Scientist: The target is bacterial coenzyme PQQ synthesis protein D (PqqD): MQTTFSEALHSNRNRLIRRTKDAISTELDGETVILNIDTGIYSGLDQVGTTIWNTLAEPATFFNLKERIMADYEVSEQRCSDDLCAFLDELLKNRLITLDDGETA

The starting minibinder is: MSKEEKLKKFKELLGSERFAKLFLKIMEEQEEKGNSEIVQKLLDILENDELSSILYKYYSEKKKQ

Modelled complex:
């Protein structure tokens, strides 16, 4: 069986996560909508998701995002990691983010 | 079409006034930038696609002060 997406992200701490070029977004009242203009899929983010998305205005690693969340929210590292991985997996599946190859051969 | 008419149409298509306001905001921002191609893609997506709405709820943990 393949390792989960979340496990793959954890095992490669150097990969940069960035917004895709096809994603446009806007924020209203602490919530965000993101639209992929190529696929037509849109996503709504709550306030925590908006915090993560705003951090990705510049490329960031998984651990950068986790540190950002834990700075603002009372959450265990394990719970944060699990939820962040699930969140990023959904964004990746919907082509809202990409993972750069942060590891060289 | 007026802003009110656009909002009503978007509410009908999206099923949410909040998302309709957000989409209107995106469209107006792209119109102000002169990005007519993106504006047309937005209209096509709203009219031709089964929109997928993904609501991400992260922890409702208490924010640090």
């Amino acid at each position: 069986m393949q390792t989960t997406f979340s496990e793959a992200l954890h095992s490669n701490r150097n990969r940069l996560i960035r917004r895709t070029k096809d994603a446009i977004s806007t924020e209203l009242d602490g919530e965000t909508v993101i639209l992929n203009i190529d696929t037509g899929i849109y996503s709504g983010l709550d306030q925590v998701g908006t915090t993560i998305w705003n951090t990705l205005a510049e490329p960031a690693t998984f651990f950068n995002l986790k540190e950002r969340i834990m700075a603002d929210y009372e959450v265990s590292e394990q719970r944060c990691s699990d939820d962040l991985c699930a969140f990023l997996d959904e964004l990746l599946k919907n082509r809202l983010i990409t993972l750069d190859d942060g590891e060289t051969a | 079409m007026s802003k009110e008419e656009k909002l009503k149409k978007f509410k009908e298509l999206l099923g949410s006034e909040r998302f309709a306001k957000l989409f209107l905001k995106i469209m107006e921002e792209q119109e102000e930038k002169g990005n007519s191609e993106i504006v047309q893609k937005l209209l096509d997506i709203l009219e031709n696609d089964e929109l997928s709405s993904i609501l991400y709820k992260y922890y409702s943990e208490k924010k640090k002060q």

Colleague: All the structures and binding effects we discuss are computed, not measured.

Scientist: What does S52G+L55H+K64Q do to the binder's strand and tail?

Colleague: Predicted binding is essentially unchanged, so we keep the starting design. G52 loses serine's backbone hydrogen bond with target Y42, H55 leaves target G44, and Q64 lets go of target residues M70 to E74. Further backbone bonds to target G44 and D46 also disappear. The contacts don't explain why this costs so little.

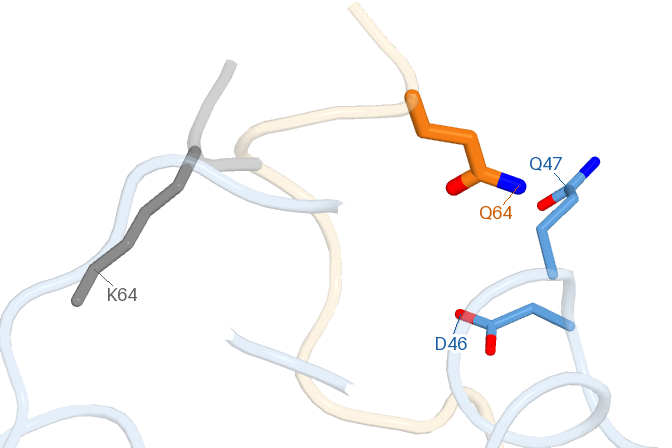
K64Q near target D46 and Q47, with the old binder laid onto the new pose, the old side chain gray, the new one orange and target residues blue. Each close-up shows one of several predicted models, with close polar atoms joined by dashes; the text follows the consensus of the predictions, so the two can differ.

Scientist: And F19E+L51D+S53T, spread from the second helix to the strand?

Colleague: The variant is about as likely to bind, by the model, and isn't kept. The two acids give up hydrophobic contacts, F19's with target G44 and L51's with target Y42. T53 hydrogen-bonds to target N94 and the Y42 backbone, which may compensate.

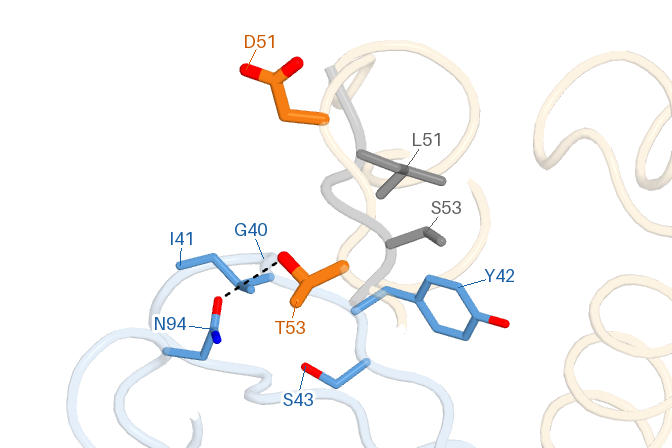
S53T and L51D with target G40, I41, Y42, S43 and N94.

Scientist: What about K21I+F23W+E61L, in the second helix and tail?

Colleague: These leave predicted binding level and are set aside. Position 21 only grazes target L28 either way. W23 keeps phenylalanine's contacts with target L35 and Y42 but loses V33. L61 finds nonpolar company in target V48, Y73 and V75, without a net benefit to the variant.

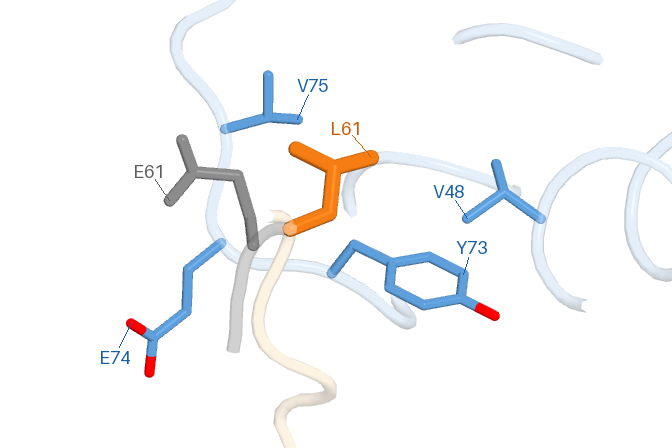
E61L with target V48, Y73, E74 and V75.

Scientist: How does L51V+K57L+Y58F fare, on either side of the strand?

Colleague: No real change is predicted, so the working design stands. V51 still touches target Y42. Y58 lay among target V48, I52, D83 and L84, whereas F58 only brushes D83. Meanwhile L57 reaches target F87 and binder Y59 reaches target V48, so neighbors may be filling in.

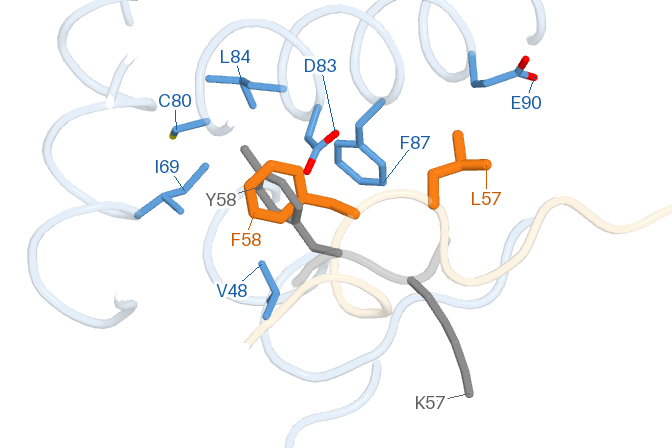
Y58F and K57L with target V48, I69, C80, D83, L84, F87 and E90.

Scientist: What happens with Y58F in different company, F23V+L51M+Y58F?

Colleague: By the model, it is neither more nor less likely to bind, and we don't keep it. This time F58 stays in the pocket and adds target I69, though it loses the hydrogen bond to the target L84 backbone. That suggests tyrosine's hydroxyl is dispensable. M51 retains target Y42, as does the smaller V23, which no longer reaches target V33 or L35.

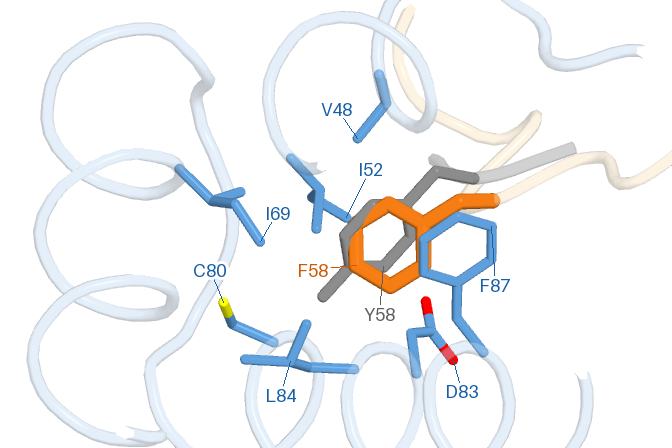
Y58F with target V48, I52, I69, C80, D83, L84 and F87.

Scientist: What of F19L+L22G+I26L, all along the second helix?

Colleague: That is predicted to strengthen binding, and it becomes the working design. G22 gives up most of leucine's contact with target T26, E27, L28 and V33. But L26 adds target V33 and Y42 to isoleucine's contacts with I24, S25 and T26. L19 moves from target G44 to Y42, and both it and binder F23 gain backbone hydrogen bonds to that tyrosine. Less bulk may let the helix settle against the target's sheet, though no single substitution can be credited.

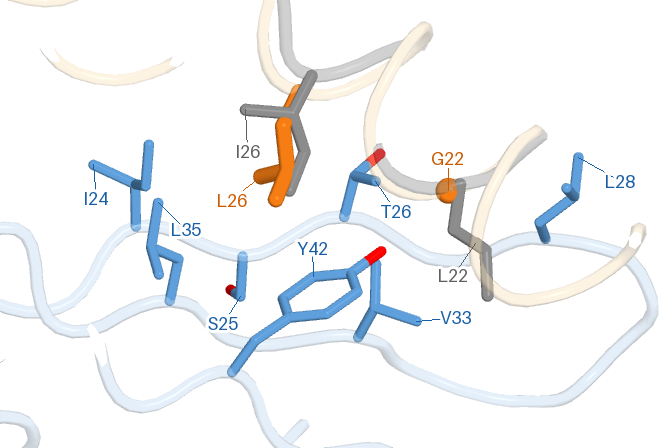
I26L and L22G with target I24, S25, T26, L28, V33, L35 and Y42.

Scientist: Suppose we then make G22I+L26A in that helix?

Colleague: This is predicted to weaken binding sharply and is dropped. The model finds no reliable placement for the binder, so there are no new contacts to read. Alanine probably cannot cover the patch L26 occupied, and isoleucine may crowd the space left by glycine.

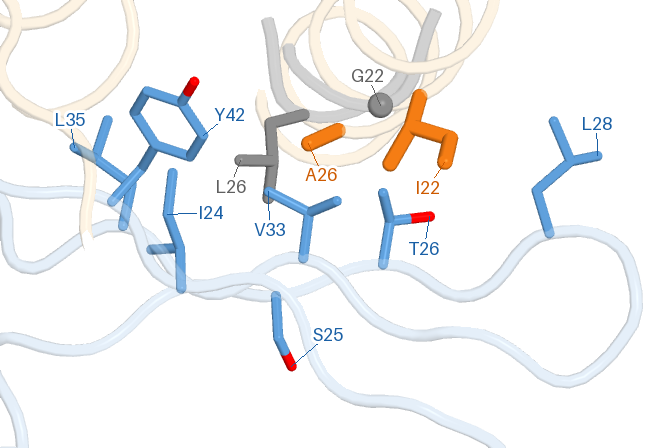
L26A and G22I with target I24, S25, T26, L28, V33, L35 and Y42.

Scientist: And I45M+K57I, in the third helix and just past the strand?

Colleague: The variant is more likely to bind, by the model, so both substitutions are carried forward. The binder repositions, and position 45 trades target G40 for L35. Where K57 rested against target D46, I57 pairs its backbone with target G44 and lies against L45, F87 and L91, a hydrophobic site suited to isoleucine. Binder Y56 occupied that site in the starting design, so the strand appears to have slipped by one residue.

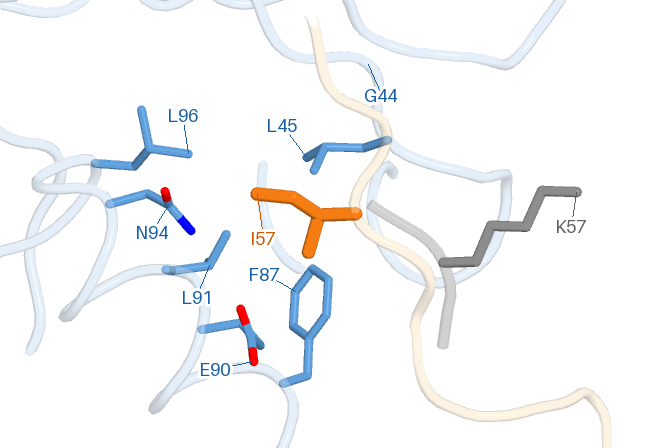
K57I with target G44, L45, F87, E90, L91, N94 and L96, with the old binder laid onto the new pose.

Scientist: What does K25R+Y59W+K63R do in the second helix and tail?

Colleague: Predicted binding holds steady, and so does the working design. R25 keeps target T26 but loses lysine's hydrogen bond to the E27 backbone. Y59 now occupies the pocket of target V48, I52, I69, D83, L84 and F87, and tryptophan makes the same contacts, so the larger ring seems tolerated. Neither residue at 63 engages the target consistently.

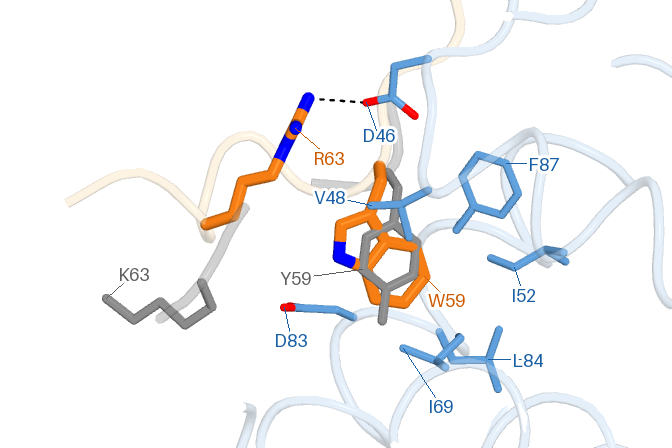
Y59W and K63R with target D46, V48, I52, I69, D83, L84 and F87.

Scientist: How about L14E+I57L+K64I, in the first helix and tail?

Colleague: The model makes this one less likely to bind, so it is discarded. E14 loses leucine's contact with target Y42. L57 keeps target G44 and L45 but no longer reaches F87 or L91. Either hydrophobic loss could be responsible, while position 64 has no lasting contact before or after.

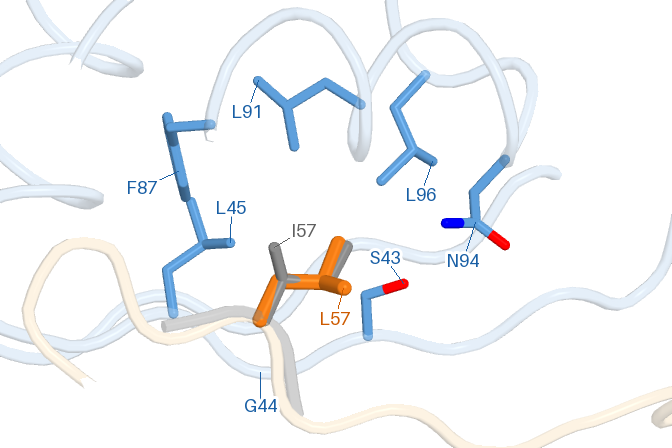
I57L with target S43, G44, L45, F87, L91, N94 and L96.

Scientist: And glutamines in the second helix and tail, F23Q+Y58Q?

Colleague: They are predicted to weaken binding and aren't kept. Position 58 touches target D46 either way. Q23 hydrogen-bonds to target Y42 but loses L35, and binder L19 loses its backbone bond to Y42. Variants with tryptophan or valine at 23 held level earlier, so polarity there may matter more than size, although Y58Q could contribute.

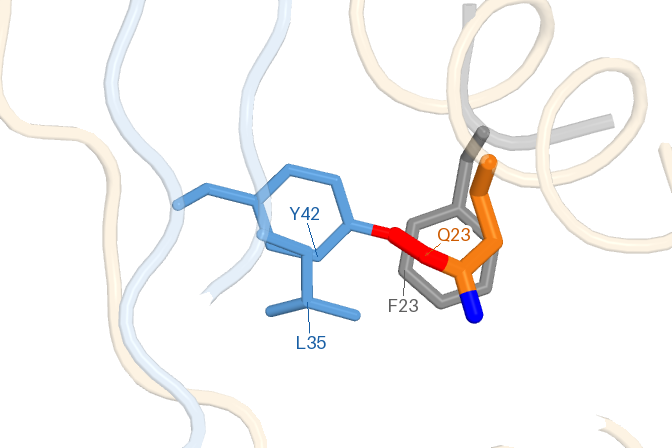
F23Q with target L35 and Y42.

Scientist: What about L7I+G22I+L26A, in the first two helices?

Colleague: Binding is predicted to weaken, and we leave the working design alone. Position 7 has no stable target contact with either side chain. I22 reaches target L28 and V33, but A26 keeps only target T26, losing I24, S25 and V33. Binder L19 and F23 also lose their backbone bonds to target Y42, perhaps because bulk at 22 props the helix away.

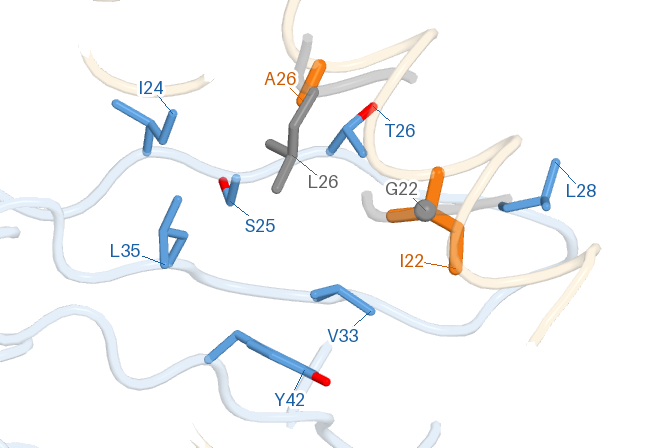
L26A and G22I with target I24, S25, T26, L28, V33, L35 and Y42.

Scientist: What comes of K25E+Q30R+Y56L, in the second helix and strand?

Colleague: That variant is far less likely to bind, by the model, and is rejected. No dependable pose emerges. K25 had hydrogen-bonded to the target E27 backbone, Q30 touched target I24, and Y56 hydrogen-bonded to target E31 while lying along G44 to D46. Glutamate at 25 could be repelled by the target's nearby acids, and leucine lacks tyrosine's ring and hydroxyl, but the effects can't be separated.

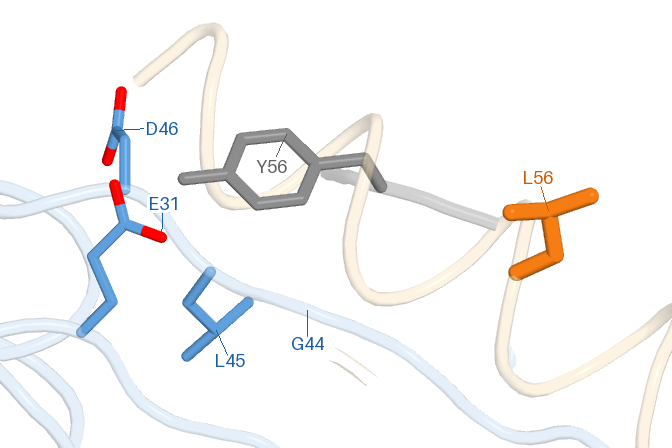
Y56L with target E31, G44, L45 and D46, with the variant laid onto the earlier design's pose.

Scientist: And L14M+L26R+K41E, one in each helix?

Colleague: A large weakening of binding is predicted, so none is retained. The model can't settle on an arrangement. L14 had touched target Y42, and K41 target I37. My main suspect is R26, which would put a charge where leucine covered target I24 and V33, though all three could contribute.

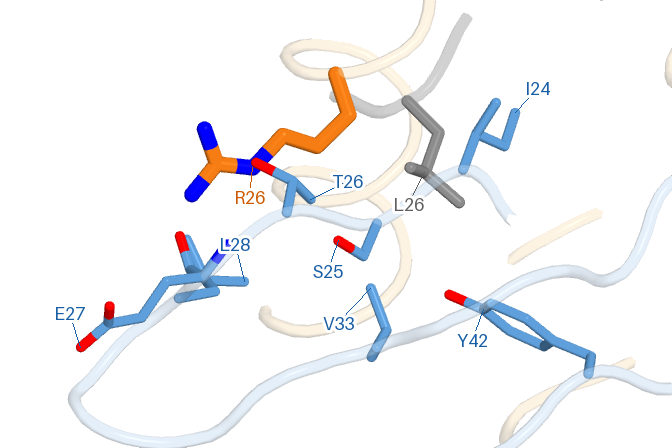
L26R with target I24, S25, T26, E27, L28, V33 and Y42, with the variant laid onto the earlier design's pose.

Scientist: How does L26K+I57Q+Q65I do, in the second helix and tail?

Colleague: By the model it is much less likely to bind, and it is dropped. The binder moves, with K26 holding only target S25 and Q57 leaving the site at target L45, F87 and L91. Position 65 has no persistent contact in either design. Making two hydrophobic anchors polar at once plausibly explains the loss.

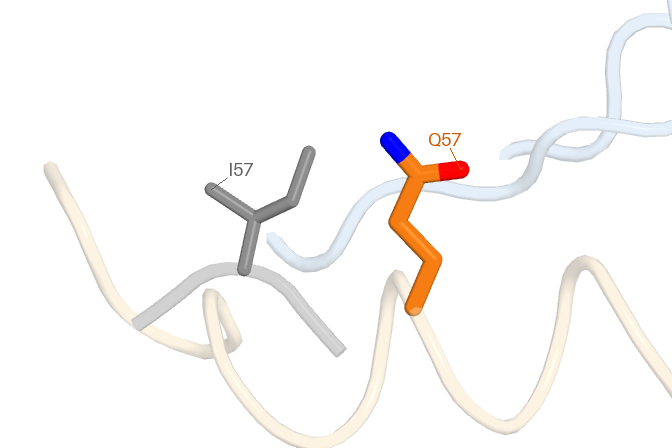
I57Q, with the old binder laid onto the new pose and no target residue near enough to draw.

Scientist: What about K41F+L42M+S53I, in the third helix and strand?

Colleague: This is predicted to strengthen binding greatly and becomes the working design. F41 meets target I37 as lysine did, but with a fully nonpolar side chain. M42 keeps target L35 and loses I24, while I53 gives up serine's backbone pairing with target Y42. The strand appears to slip back, returning binder Y56 and Y58 to their original pockets. Isoleucine favors strands and may stabilize that alignment, but the substituted residues' own contacts don't explain so large a gain.

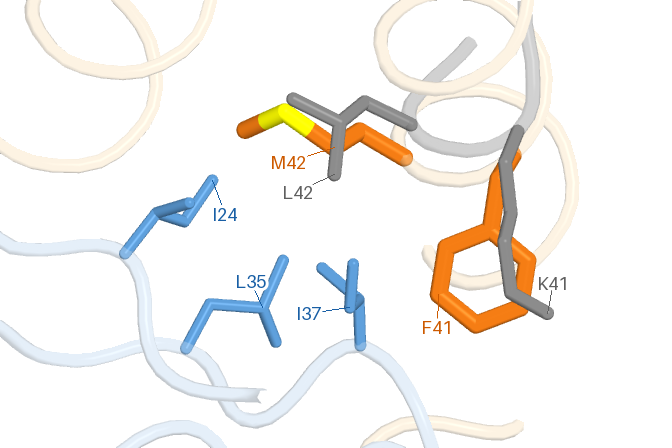
L42M and K41F with target I24, L35 and I37.

Scientist: And E29D+F41H+I57V, in two helices and the tail?

Colleague: Predicted binding hardly moves, so the working design stays. D29 preserves the hydrogen bond to target T26. H41 still touches target I37 and adds a bond to its backbone, suggesting phenylalanine isn't essential. Position 57 now only skims target D46, as isoleucine or valine.

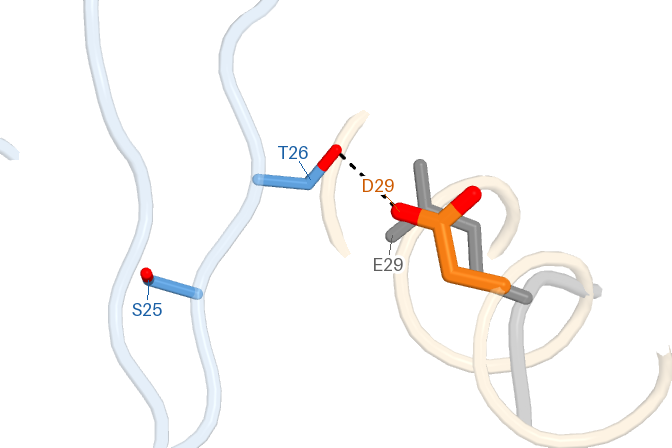
E29D with target S25 and T26.

Scientist: Which design comes out best overall?

Colleague: The one combining F19L+L22G+I26L, I45M+K57I and K41F+L42M+S53I, which is predicted to bind far more strongly than the start: MSKEEKLKKFKELLGSERLAKGFLKLMEEQEEKGNSEIVQFMLDMLENDELSIILYIYYSEKKKQ

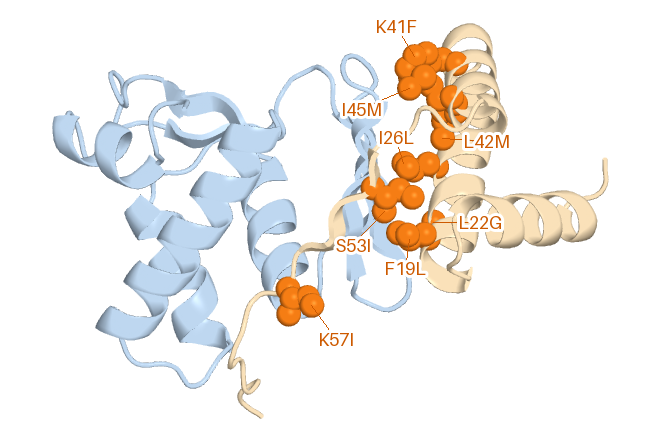
The whole final complex, with the target pale blue, the binder pale orange and side chains that differ from the start as orange spheres.

Scientist: So what does this target want from a binder?

Colleague: The predictions favor a strand paired with the target backbone at G40, Y42, G44 and D46, supplied here by binder S52, I54 and Y56. They also favor filling two hydrophobic pockets. Binder Y56 sits among target L45, F87, L91 and L96 and hydrogen-bonds to N94, while binder Y58 sits among target V48, I52, L84 and F87. The first pocket also accepts isoleucine, and the second accepts other aromatic rings. The tail continues along target M70 to E74, though those contacts seem expendable.

On the target's sheet, the model favors nonpolar binder residues at 14, 19 and 23 around target Y42, and leucine at 26 over target I24 and V33, paired with glycine at 22. Binder M42 and a ring at 41 cover target L35 and I37. At the polar rim, binder R18 forms a salt bridge with target E31, and binder K25 and E29 hydrogen-bond to the target's E27 backbone and T26, respectively.

The predictions argue against shrinking or charging binder position 26, and against making position 23 or a pocket-filling residue polar. Those lessons are inferred from combined substitutions. And because the strand can slide, check which residue actually fills each pocket before changing it.